CopZ is a bacterial copper chaperone, a small protein that carries copper ions to partner proteins. The site addressed here by an antibody Fv was a largely helical face and its adjoining loops.

Target sequence: MKKIYHIEGMSCDHCVARVEKAMSEVPGVKKAKVNLKKANAKVKYDEQLVTDDDIIAKVTEAGYTATVD

Starting Fv: VH: QVQLVQSGAEVKKPGSSVKVSCKASGGTFSNLEIGWVRQAPGQGLEWVGSVLIRADLTNYARKFQGRVTITADKSSNIAYMELTSLRFEDTAVYYCARIADLRPPSGSDKEAFAMDVWGQGTTVTVSS VL: QSALTQPPSASGSPGQSVTISCTGTYNDDGRLGSVSWYQQHAGKVPKLMIFEDSNRPSGVPDRFSGSKSGNTASLTVSGLQAEDEADYYCSSFALSEGGYVFGGGTKLTVL

In silico complex, binder last:
């Protein structure tokens, strides 16, 4: 499954690295790609293992705010 | 106000492992991002990796993937860098540093990360 | 190792200005991202001098200035003093490299 999340608070490649790594470390996430200019992330994941809340919580721990687009 | 104090010098044999500690004081440990940078004798600075402690997020330089593990113990306020399968070229001073957002308080939307606080360094010597 | 290219050395007499260059690319669009500069005296730990291309942390004298144009960042030391003799490293974050990358360093000699 693919889903897009809006990400608030990113302004640099270091921020992108934090968000991409946070999302990729959620069990069941296969790929995460952040677009800094669009302020979003495209996430490919196994919907049987991963919820939106799991991804959002991990992004919050990394210092940013994620919402489902 | 954040200070970083590292463990003492180590002498290791090729093929062994080393674990360097970095104790943080001042500030809130869980909010820190700690980077590790090394410097071989007569050489420049080289990135090793980092941990964003609250999220337990690590990044490792491609050169060190598979040989380095960076961890943090929130109960002791100590970050660690472990390097395995040591080689002679791993002889270096290993620094920990705080990676902080130095963005001016007013008007700036751009995060400005840099290593603004450094530990004193830990000399690791790999010798047979 | 590093794709950030610095001259290996630079020199000047007291009171002069010296500029150290740092050239490279590490982002998806082939552009050099935000650059930091670090000073290291012999046997000492590195010290942050410039961040985000041109900003000075508190306590760094204003005779240290930074700029970036295209894929080249520059550190300028004006009013050169004997204590400015040190190694200088540029650094930038590179997603593809797993974090920060450093230039090879420039040894600044005060004549």
């Amino acid at each position: 499954m693919k889903k897009i999340y809006h990400i608030e608070g990113m302004s640099c490649d270091h921020c992108v690295a934090r968000v991409e790594k946070a999302m990729s470390e959620v069990p069941g996430v296969k790929k995460a790609k952040v677009n800094l200019k669009k302020a979003n992330a495209k996430v490919k994941y196994d919907e049987q293992l991963v919820t939106d809340d799991d991804i959002i919580a991990k992004v919050t721990e990394a210092g940013y705010t994620a919402t489902v687009d | 106000q954040v200070q970083l104090v590292q463990s003492g010098a180590e002498v290791k044999k090729p093929g062994s492992s080393v674990k360097v500690s970095c104790k943080a004081s001042g500030g809130t440990f869980s909010n820190l991002e700690i980077g590790w940078v090394r410097q071989a004798p007569g050489q420049g600075l080289e990135w090793v990796g980092s941990v964003l402690i609250r999220a337990d997020l690590t990044n490792y330089a491609r050169k060190f993937q598979g040989r380095v593990t960076i961890t943090a113990d929130k109960s002791s306020n100590i970050a660690y860098m472990e390097l395995t399968s040591l080689r002679f070229e791993d002889t270096a001073v290993y620094y920990c540093a705080r990676i902080a957002d130095l963005r001016p308080p007013s008007g700036s939307d751009k995060e400005a990360f840099a290593m603004d606080v450094w530990g004193q360094g830990t000399t690791v010597t790999v010798s047979s | 190792q590093s794709a950030l290219t610095q001259p290996p050395s630079a020199s000047g007499s007291p009171g002069q200005s010296v500029t150290i260059s740092c050239t490279g690319t590490y982002n998806d669009d082939g552009r050099l991202g935000s650059v930091s500069w670090y000073q290291q005296h012999a046997g000492k730990v590195p010290k942050l001098m410039i961040f985000e291309d041109s900003n000075r942390p508190s306590g760094v004298p204003d005779r240290f200035s930074g700029s970036k144009s295209g894929n080249t960042a520059s550190l300028t030391v004006s009013g050169l003093q004997a204590e400015d003799e040190a190694d200088y490293y540029c650094s930038s974050f590179a997603l593809s490299e797993g974090g920060y990358v450093f230039g090879g360093g420039t040894k600044l000699t005060v004549l």

All structures and binding outcomes described here were computed predictions, not measurements. Antibody residues are marked HC (heavy chain) or LC (light chain) and numbered sequentially along each chain; unmarked residues belong to CopZ.

In the starting model, HC E33 formed a hydrogen bond to H14 and a salt bridge to R18. CDR-H2 lay across R18, K21, A22, E61 and A62, while CDR-H3 reached S11, C12, C15 and Y64. CDR-L3 covered D13, H14, V16 and A17. Each round modified the working design, meaning the best so far, and was compared with it.

In round 1, when HC A55R was modeled, the complex with the target was greatly destabilized. HC A55, in CDR-H2, had rested against E61 and hydrogen-bonded to K58 through its backbone. The variant could not be placed reliably on CopZ, so poor accommodation of the long arginine was only a possible explanation. The starting Fv remained the working design.

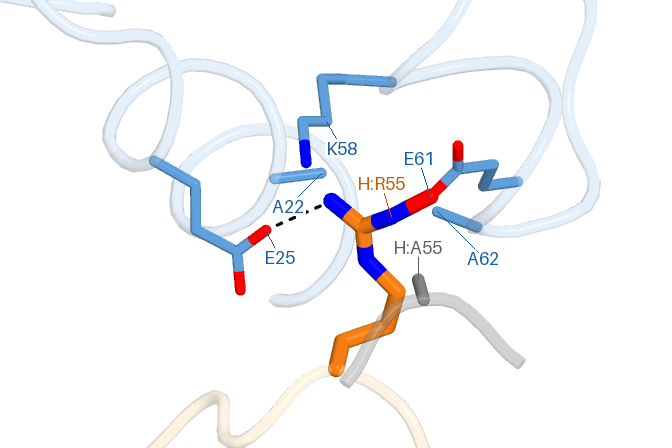
HC A55R, with the old side chain in gray, the new one in orange, and target residues A22, E25, K58, E61 and A62 in blue. Each close-up shows one of several predicted models, with close polar atoms joined by dashes; the text goes by what most predictions agree on, which may be fewer bonds.

In round 2, the HC L52F variant was predicted to be a better binder than the working design. Both side chains at this CDR-H2 position lay against R18 and A62, but the broad aromatic ring probably covered them more fully. Elsewhere, HC R54 gained a hydrogen bond to the E61 backbone, HC L57 lost contact with E25, and LC D28 lost its salt bridge to target K33. The substitution was carried forward.

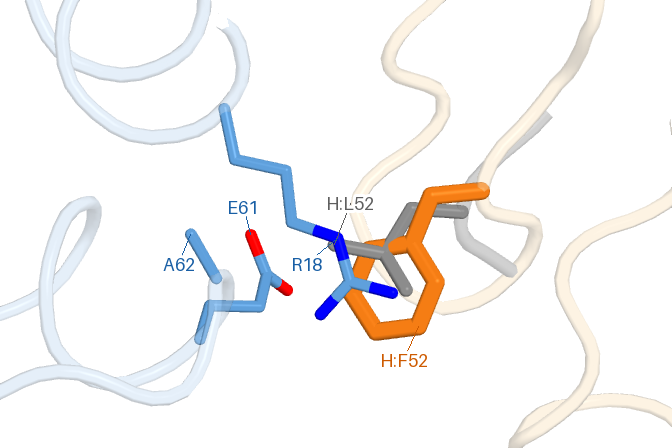
HC L52F with target residues R18, E61 and A62.

For round 3, HC A55H+E111P, the affinity prediction was a steep decline from the working design. HC H55 met K21 and hydrogen-bonded to E25, replacing the alanine's contacts with K58 and E61, and HC F52 came away from A62. In CDR-H3, HC P111 kept its backbone bond to S11 and its contact with C15 and Y64, but lacked the glutamate's other hydrogen bonds to S11 and Y64. Either substitution could have been responsible, and neither was kept.

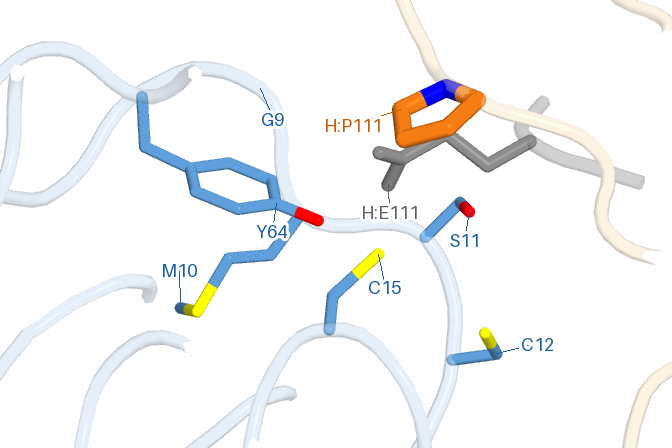
HC E111P with target residues G9, S11, C12, C15 and Y64.

Round 4 introduced LC L95T, which weakened predicted affinity for the target. The CDR-L3 leucine had nestled against D13, V16 and A17, whereas threonine only grazed D13 and A17. A shorter, polar side chain may have been a poor match for the nonpolar surface of V16 and A17. Leucine was retained.

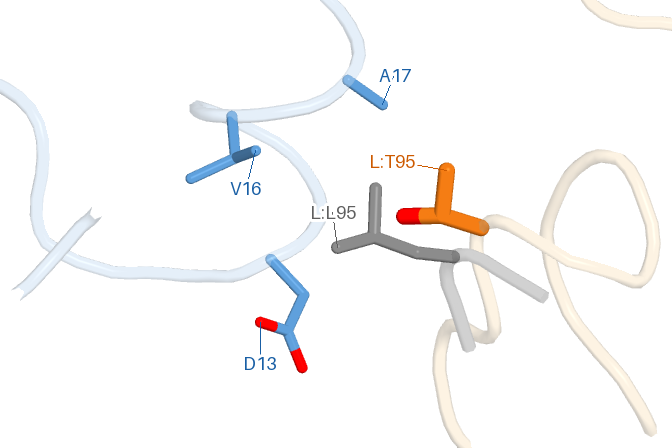
LC L95T with target residues D13, V16 and A17.

Round 5 assessed HC R54P + LC G33D, and the variant was predicted to bind more strongly than the working design. Proline gave up the arginine's hydrogen bond and merely brushed E61. In CDR-L1, where glycine had made no lasting contact, LC D33 settled against D13 and hydrogen-bonded to its backbone, despite their shared negative charge. HC I99 also reached H14, while HC E111 lost a bond to the S11 backbone. The new contacts or a stiffer CDR-H2 could have helped, but their effects were not separated. Both substitutions were adopted.

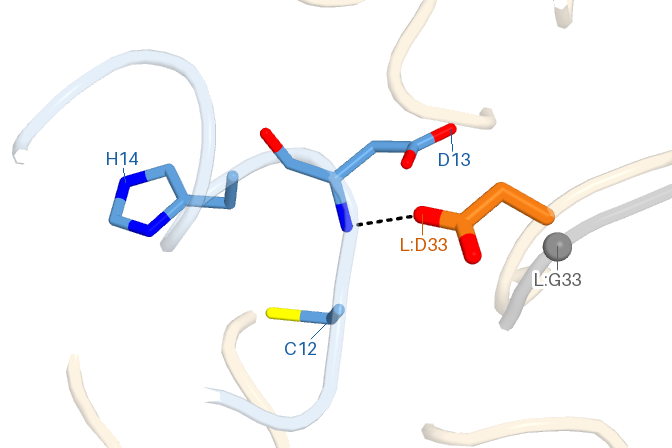
LC G33D with target residues C12, D13 and H14.

In round 6, HC E33W + LC D33K led to a large loss of predicted affinity. The pair removed the CDR-H1 glutamate that held H14 and R18, along with the aspartate bonded to the D13 backbone. No dependable model of the complex emerged. Lysine might have seemed a natural partner for D13, but its effect could not be distinguished from that of the bulky, uncharged tryptophan. Both were discarded.

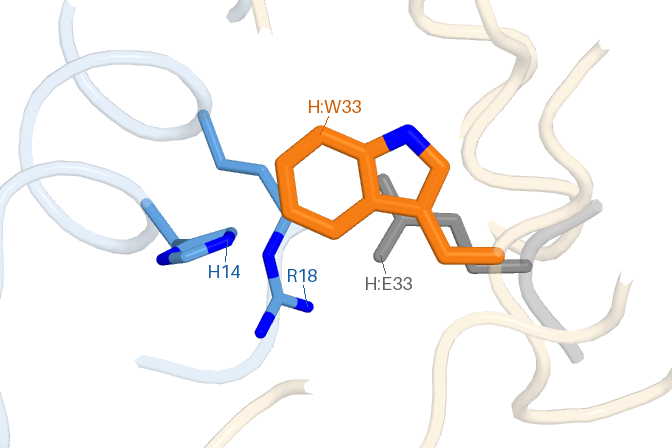
HC E33W with target residues H14 and R18.

When HC F52Q was modeled in round 7, the complex was strongly destabilized. Glutamine still lay along R18 but no longer reached A62, and HC I99 lost H14. New contacts with R18 from HC L57 and HC F113 did not compensate. This suggested that the surface spanning R18 and A62 suited a large nonpolar ring better than a flexible amide, and phenylalanine stayed.

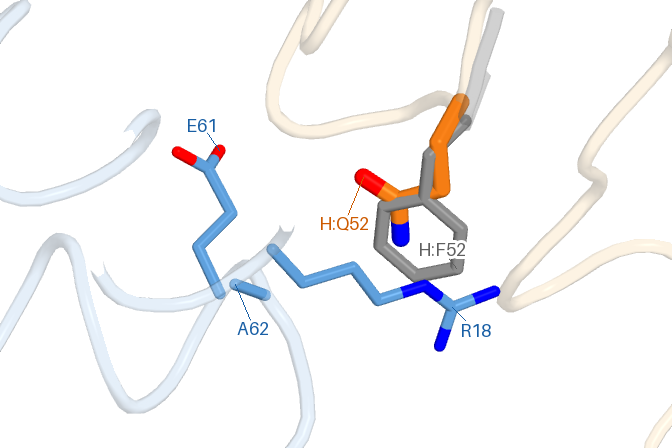
HC F52Q with target residues R18, E61 and A62.

In round 8, the HC E111H + LC D28E variant was a better predicted binder than the working design. HC H111 preserved the backbone bond to S11 and the packing against C15 and Y64, while trading a hydrogen bond to Y64 for one to the G9 backbone. LC D28 had by then regained its salt bridge to target K33, but LC E28 made no persistent contact. HC F113 gained contact with R18, and HC I99 lost H14. The histidine's fit against the target loop was a plausible cause, though it was not tested alone. Both substitutions were carried forward.

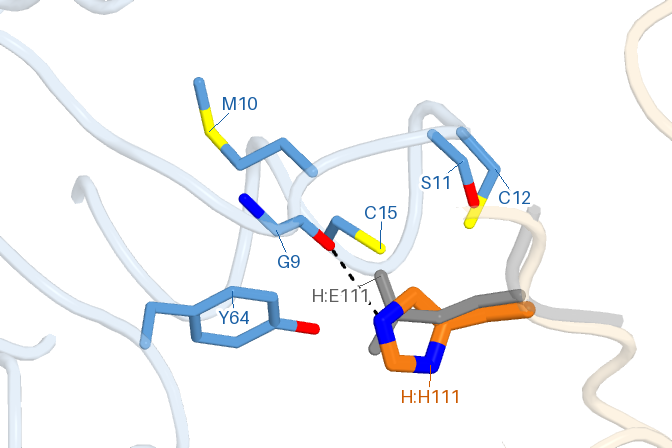
HC E111H with target residues G9, S11, C12, C15 and Y64.

For HC E33H in round 9, computed affinity showed a sharp decline from the working design. Histidine could still hydrogen-bond to R18, but the salt bridge and the bond to H14 were gone. A mostly neutral ring was apparently no substitute for a carboxylate that engaged both residues and offset the arginine's charge. Glutamate was retained.

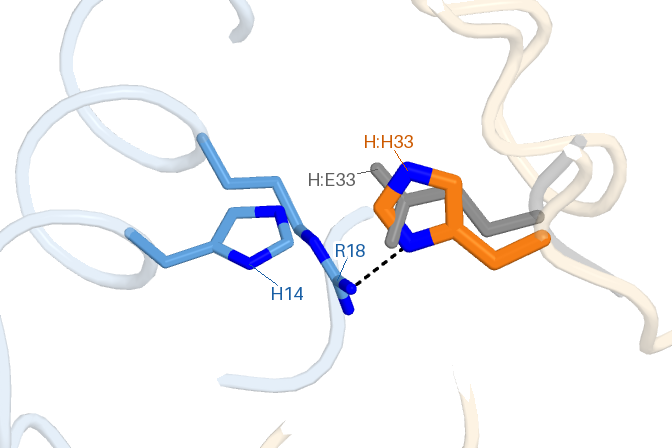
HC E33H with target residues H14 and R18.

Round 10 brought LC D29Y+E97Q, which left predicted affinity essentially as it was. Neither position, in CDR-L1 and CDR-L3 respectively, engaged CopZ consistently before or after. Their negative charges seemed to matter little, and the pair was not adopted.

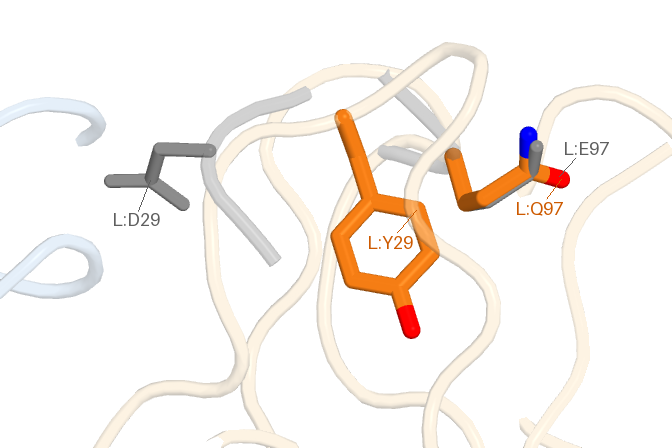
LC D29Y+E97Q, with the old binder laid onto the new pose and no target residue near enough to draw.

Round 11 assessed HC E33R, and the variant was expected to bind far less strongly than the working design. Its position on CopZ was too uncertain for new contacts to be read. Replacing the glutamate that held H14 and R18 with arginine would have set one positive charge against another, a reading consistent with the need for an acid suggested by round 9. The working design was unchanged.

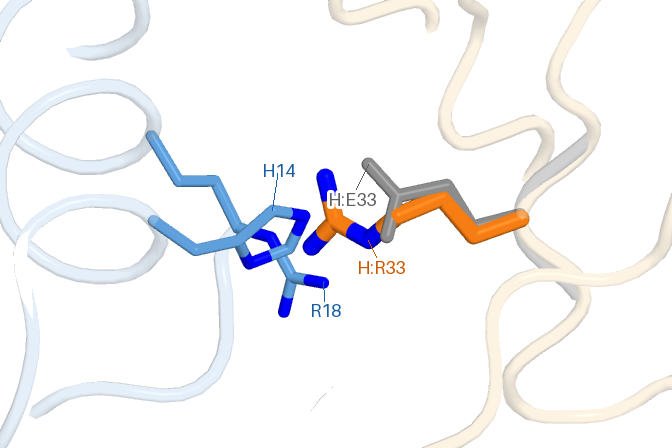
HC E33R laid onto the earlier design's pose, with target residues H14 and R18.

In round 12, LC D33E+L95A gave approximate parity in predicted affinity. LC E33 stayed against the similarly charged D13 but lost the hydrogen bond to its backbone. LC A95 gave up the leucine's contacts with D13, V16 and A17, while HC L57 gained contact with R18. The contacts did not explain why these losses were tolerated when LC L95T had been costly, and side-chain length alone could not account for both results. Neither substitution was kept.

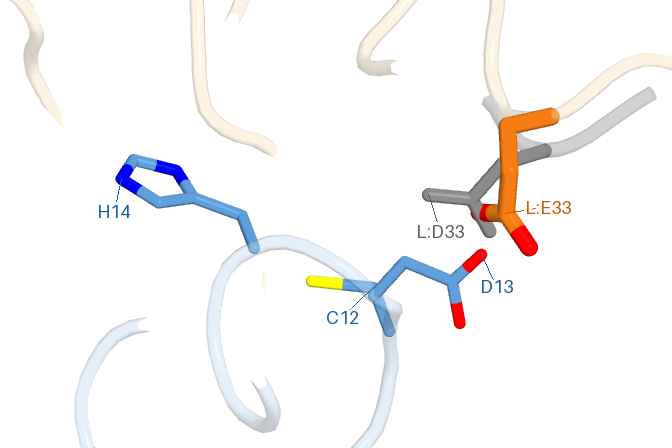
LC D33E with target residues C12, D13 and H14.

When HC F52I+H111A was modeled in round 13, the complex was severely destabilized. Isoleucine touched R18 but not A62. Alanine kept the backbone bond to S11, which needs no particular side chain, but lost the bond to G9 and the packing against C15 and Y64. HC L57 regained E25. Reduced coverage at both substituted positions was a likely cause, in unknown proportions, and the pair was dropped.

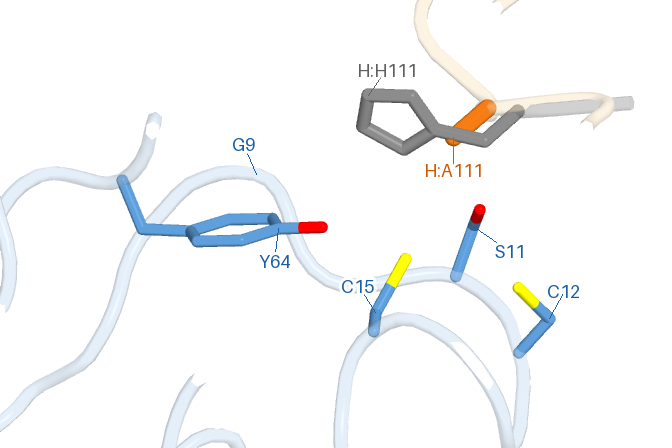
HC H111A with target residues G9, S11, C12, C15 and Y64.

In round 14, the HC P104D variant was predicted to be about as good a binder as the working design. Although the position lay in CDR-H3, neither proline nor aspartate made sustained contact with CopZ, which probably explained the tolerance of added charge and flexibility. Proline stayed.

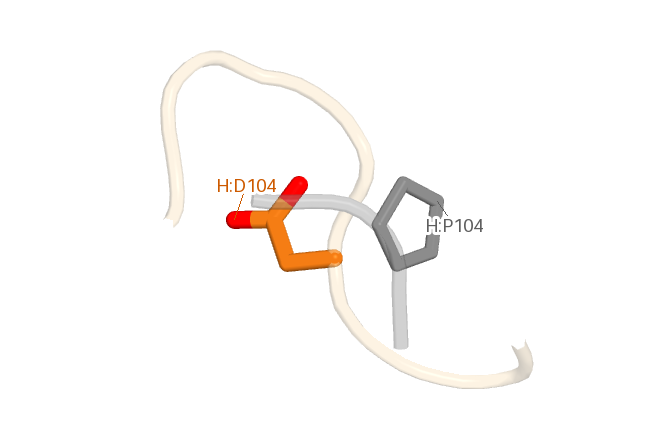
HC P104D, with no target residue near enough to draw.

For round 15, LC F93N+L95M, the affinity prediction was a large decline from the working design. LC F93 had spanned D13, H14 and A17, whereas the smaller, polar asparagine reached only D13. Methionine maintained the leucine's contacts with D13, V16 and A17. This pointed toward loss of the aromatic ring as the cause, although no variant isolated it. Both substitutions were rejected.

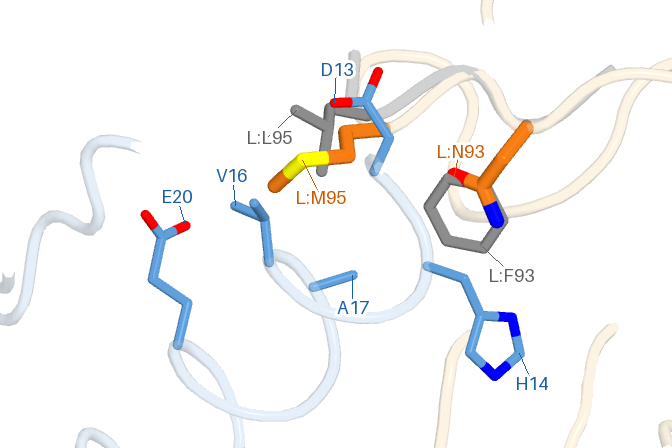
LC F93N+L95M with target residues D13, H14, V16, A17 and E20.

Round 16 introduced HC N59D+D109I, which left computed affinity about where it was. Neither original residue had a regular partner on CopZ. HC D59, in CDR-H2, skimmed A17 and K21 without forming a salt bridge, HC I109 in CDR-H3 remained unengaged, and HC F113 lost contact with R18. Bringing an acid near the lysine yielded no net benefit in this pair, which was not kept.

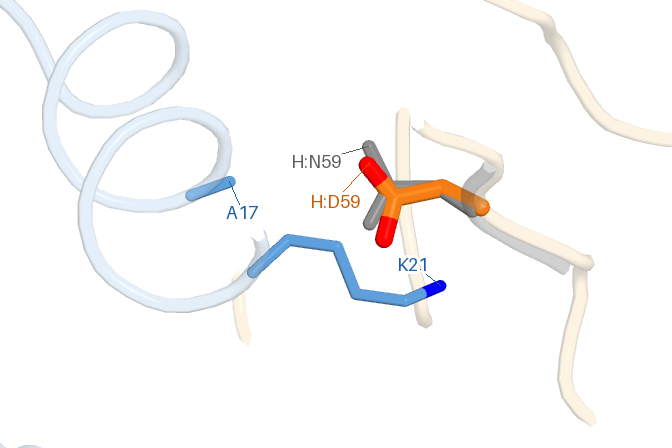
HC N59D with target residues A17 and K21.

Round 17 assessed HC F52R+P54L, and the variant was predicted to bind much less strongly than the working design. HC R52 lost A62 and lay against R18, bringing positive charges together. HC L54 lacked the proline's light contact with E61, and HC A55 lost its backbone bond to K58. Repulsion and a shift in CDR-H2 could both have contributed. Neither substitution was retained.

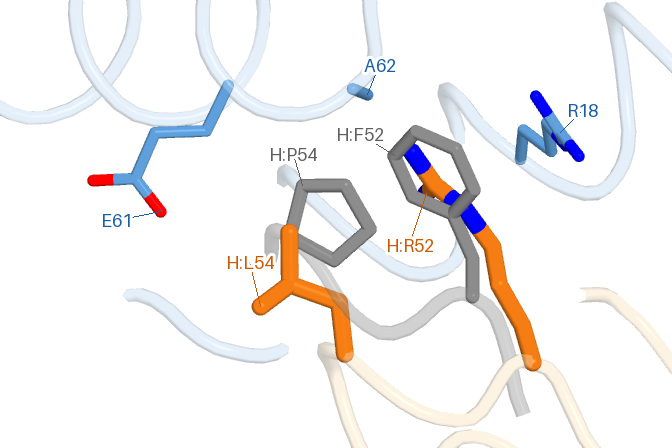
HC F52R+P54L with target residues R18, E61 and A62.

The best design overall was the one from round 8, carrying HC L52F+R54P+E111H and LC D28E+G33D. It was predicted to bind far better than the starting Fv, and its interface was modeled with confidence.

Final Fv: VH: QVQLVQSGAEVKKPGSSVKVSCKASGGTFSNLEIGWVRQAPGQGLEWVGSVFIPADLTNYARKFQGRVTITADKSSNIAYMELTSLRFEDTAVYYCARIADLRPPSGSDKHAFAMDVWGQGTTVTVSS VL: QSALTQPPSASGSPGQSVTISCTGTYNEDGRLDSVSWYQQHAGKVPKLMIFEDSNRPSGVPDRFSGSKSGNTASLTVSGLQAEDEADYYCSSFALSEGGYVFGGGTKLTVL

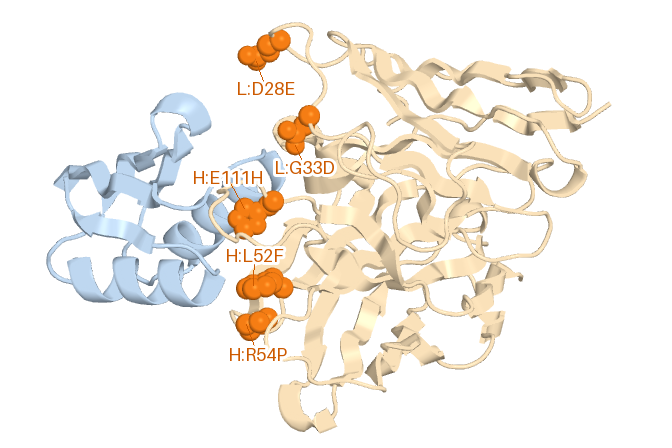
The whole final complex, with CopZ in pale blue, the Fv in pale orange, and side chains that differ from the start as orange spheres.

Taken together, the predictions favored a binder built around H14 and R18, with an acid at HC 33 to engage both and an aromatic ring at HC 52 to span R18 and A62. HC F113, LC F93 and LC Y100 surrounded H14 with further rings, although HC F113 and LC Y100 were never varied. Along CDR-H2, the small HC A55 sat against E61 and bonded through its backbone to K58, while HC L57 and HC T58 held K21.

The favored design also had histidine at HC 111, against G9, S11, C15 and Y64, proline at HC 54, and an acid at LC 33 beside D13, though each arrived as part of a pair. LC 95 suited leucine better than threonine, yet tolerated alanine alongside LC D33E. Substitutions confined to positions outside the interface made little difference. The predictions argued against removing the charge at HC 33, placing a positive side chain beside R18, enlarging HC 55, or giving up the ring at HC 52 and probably the one at LC 93.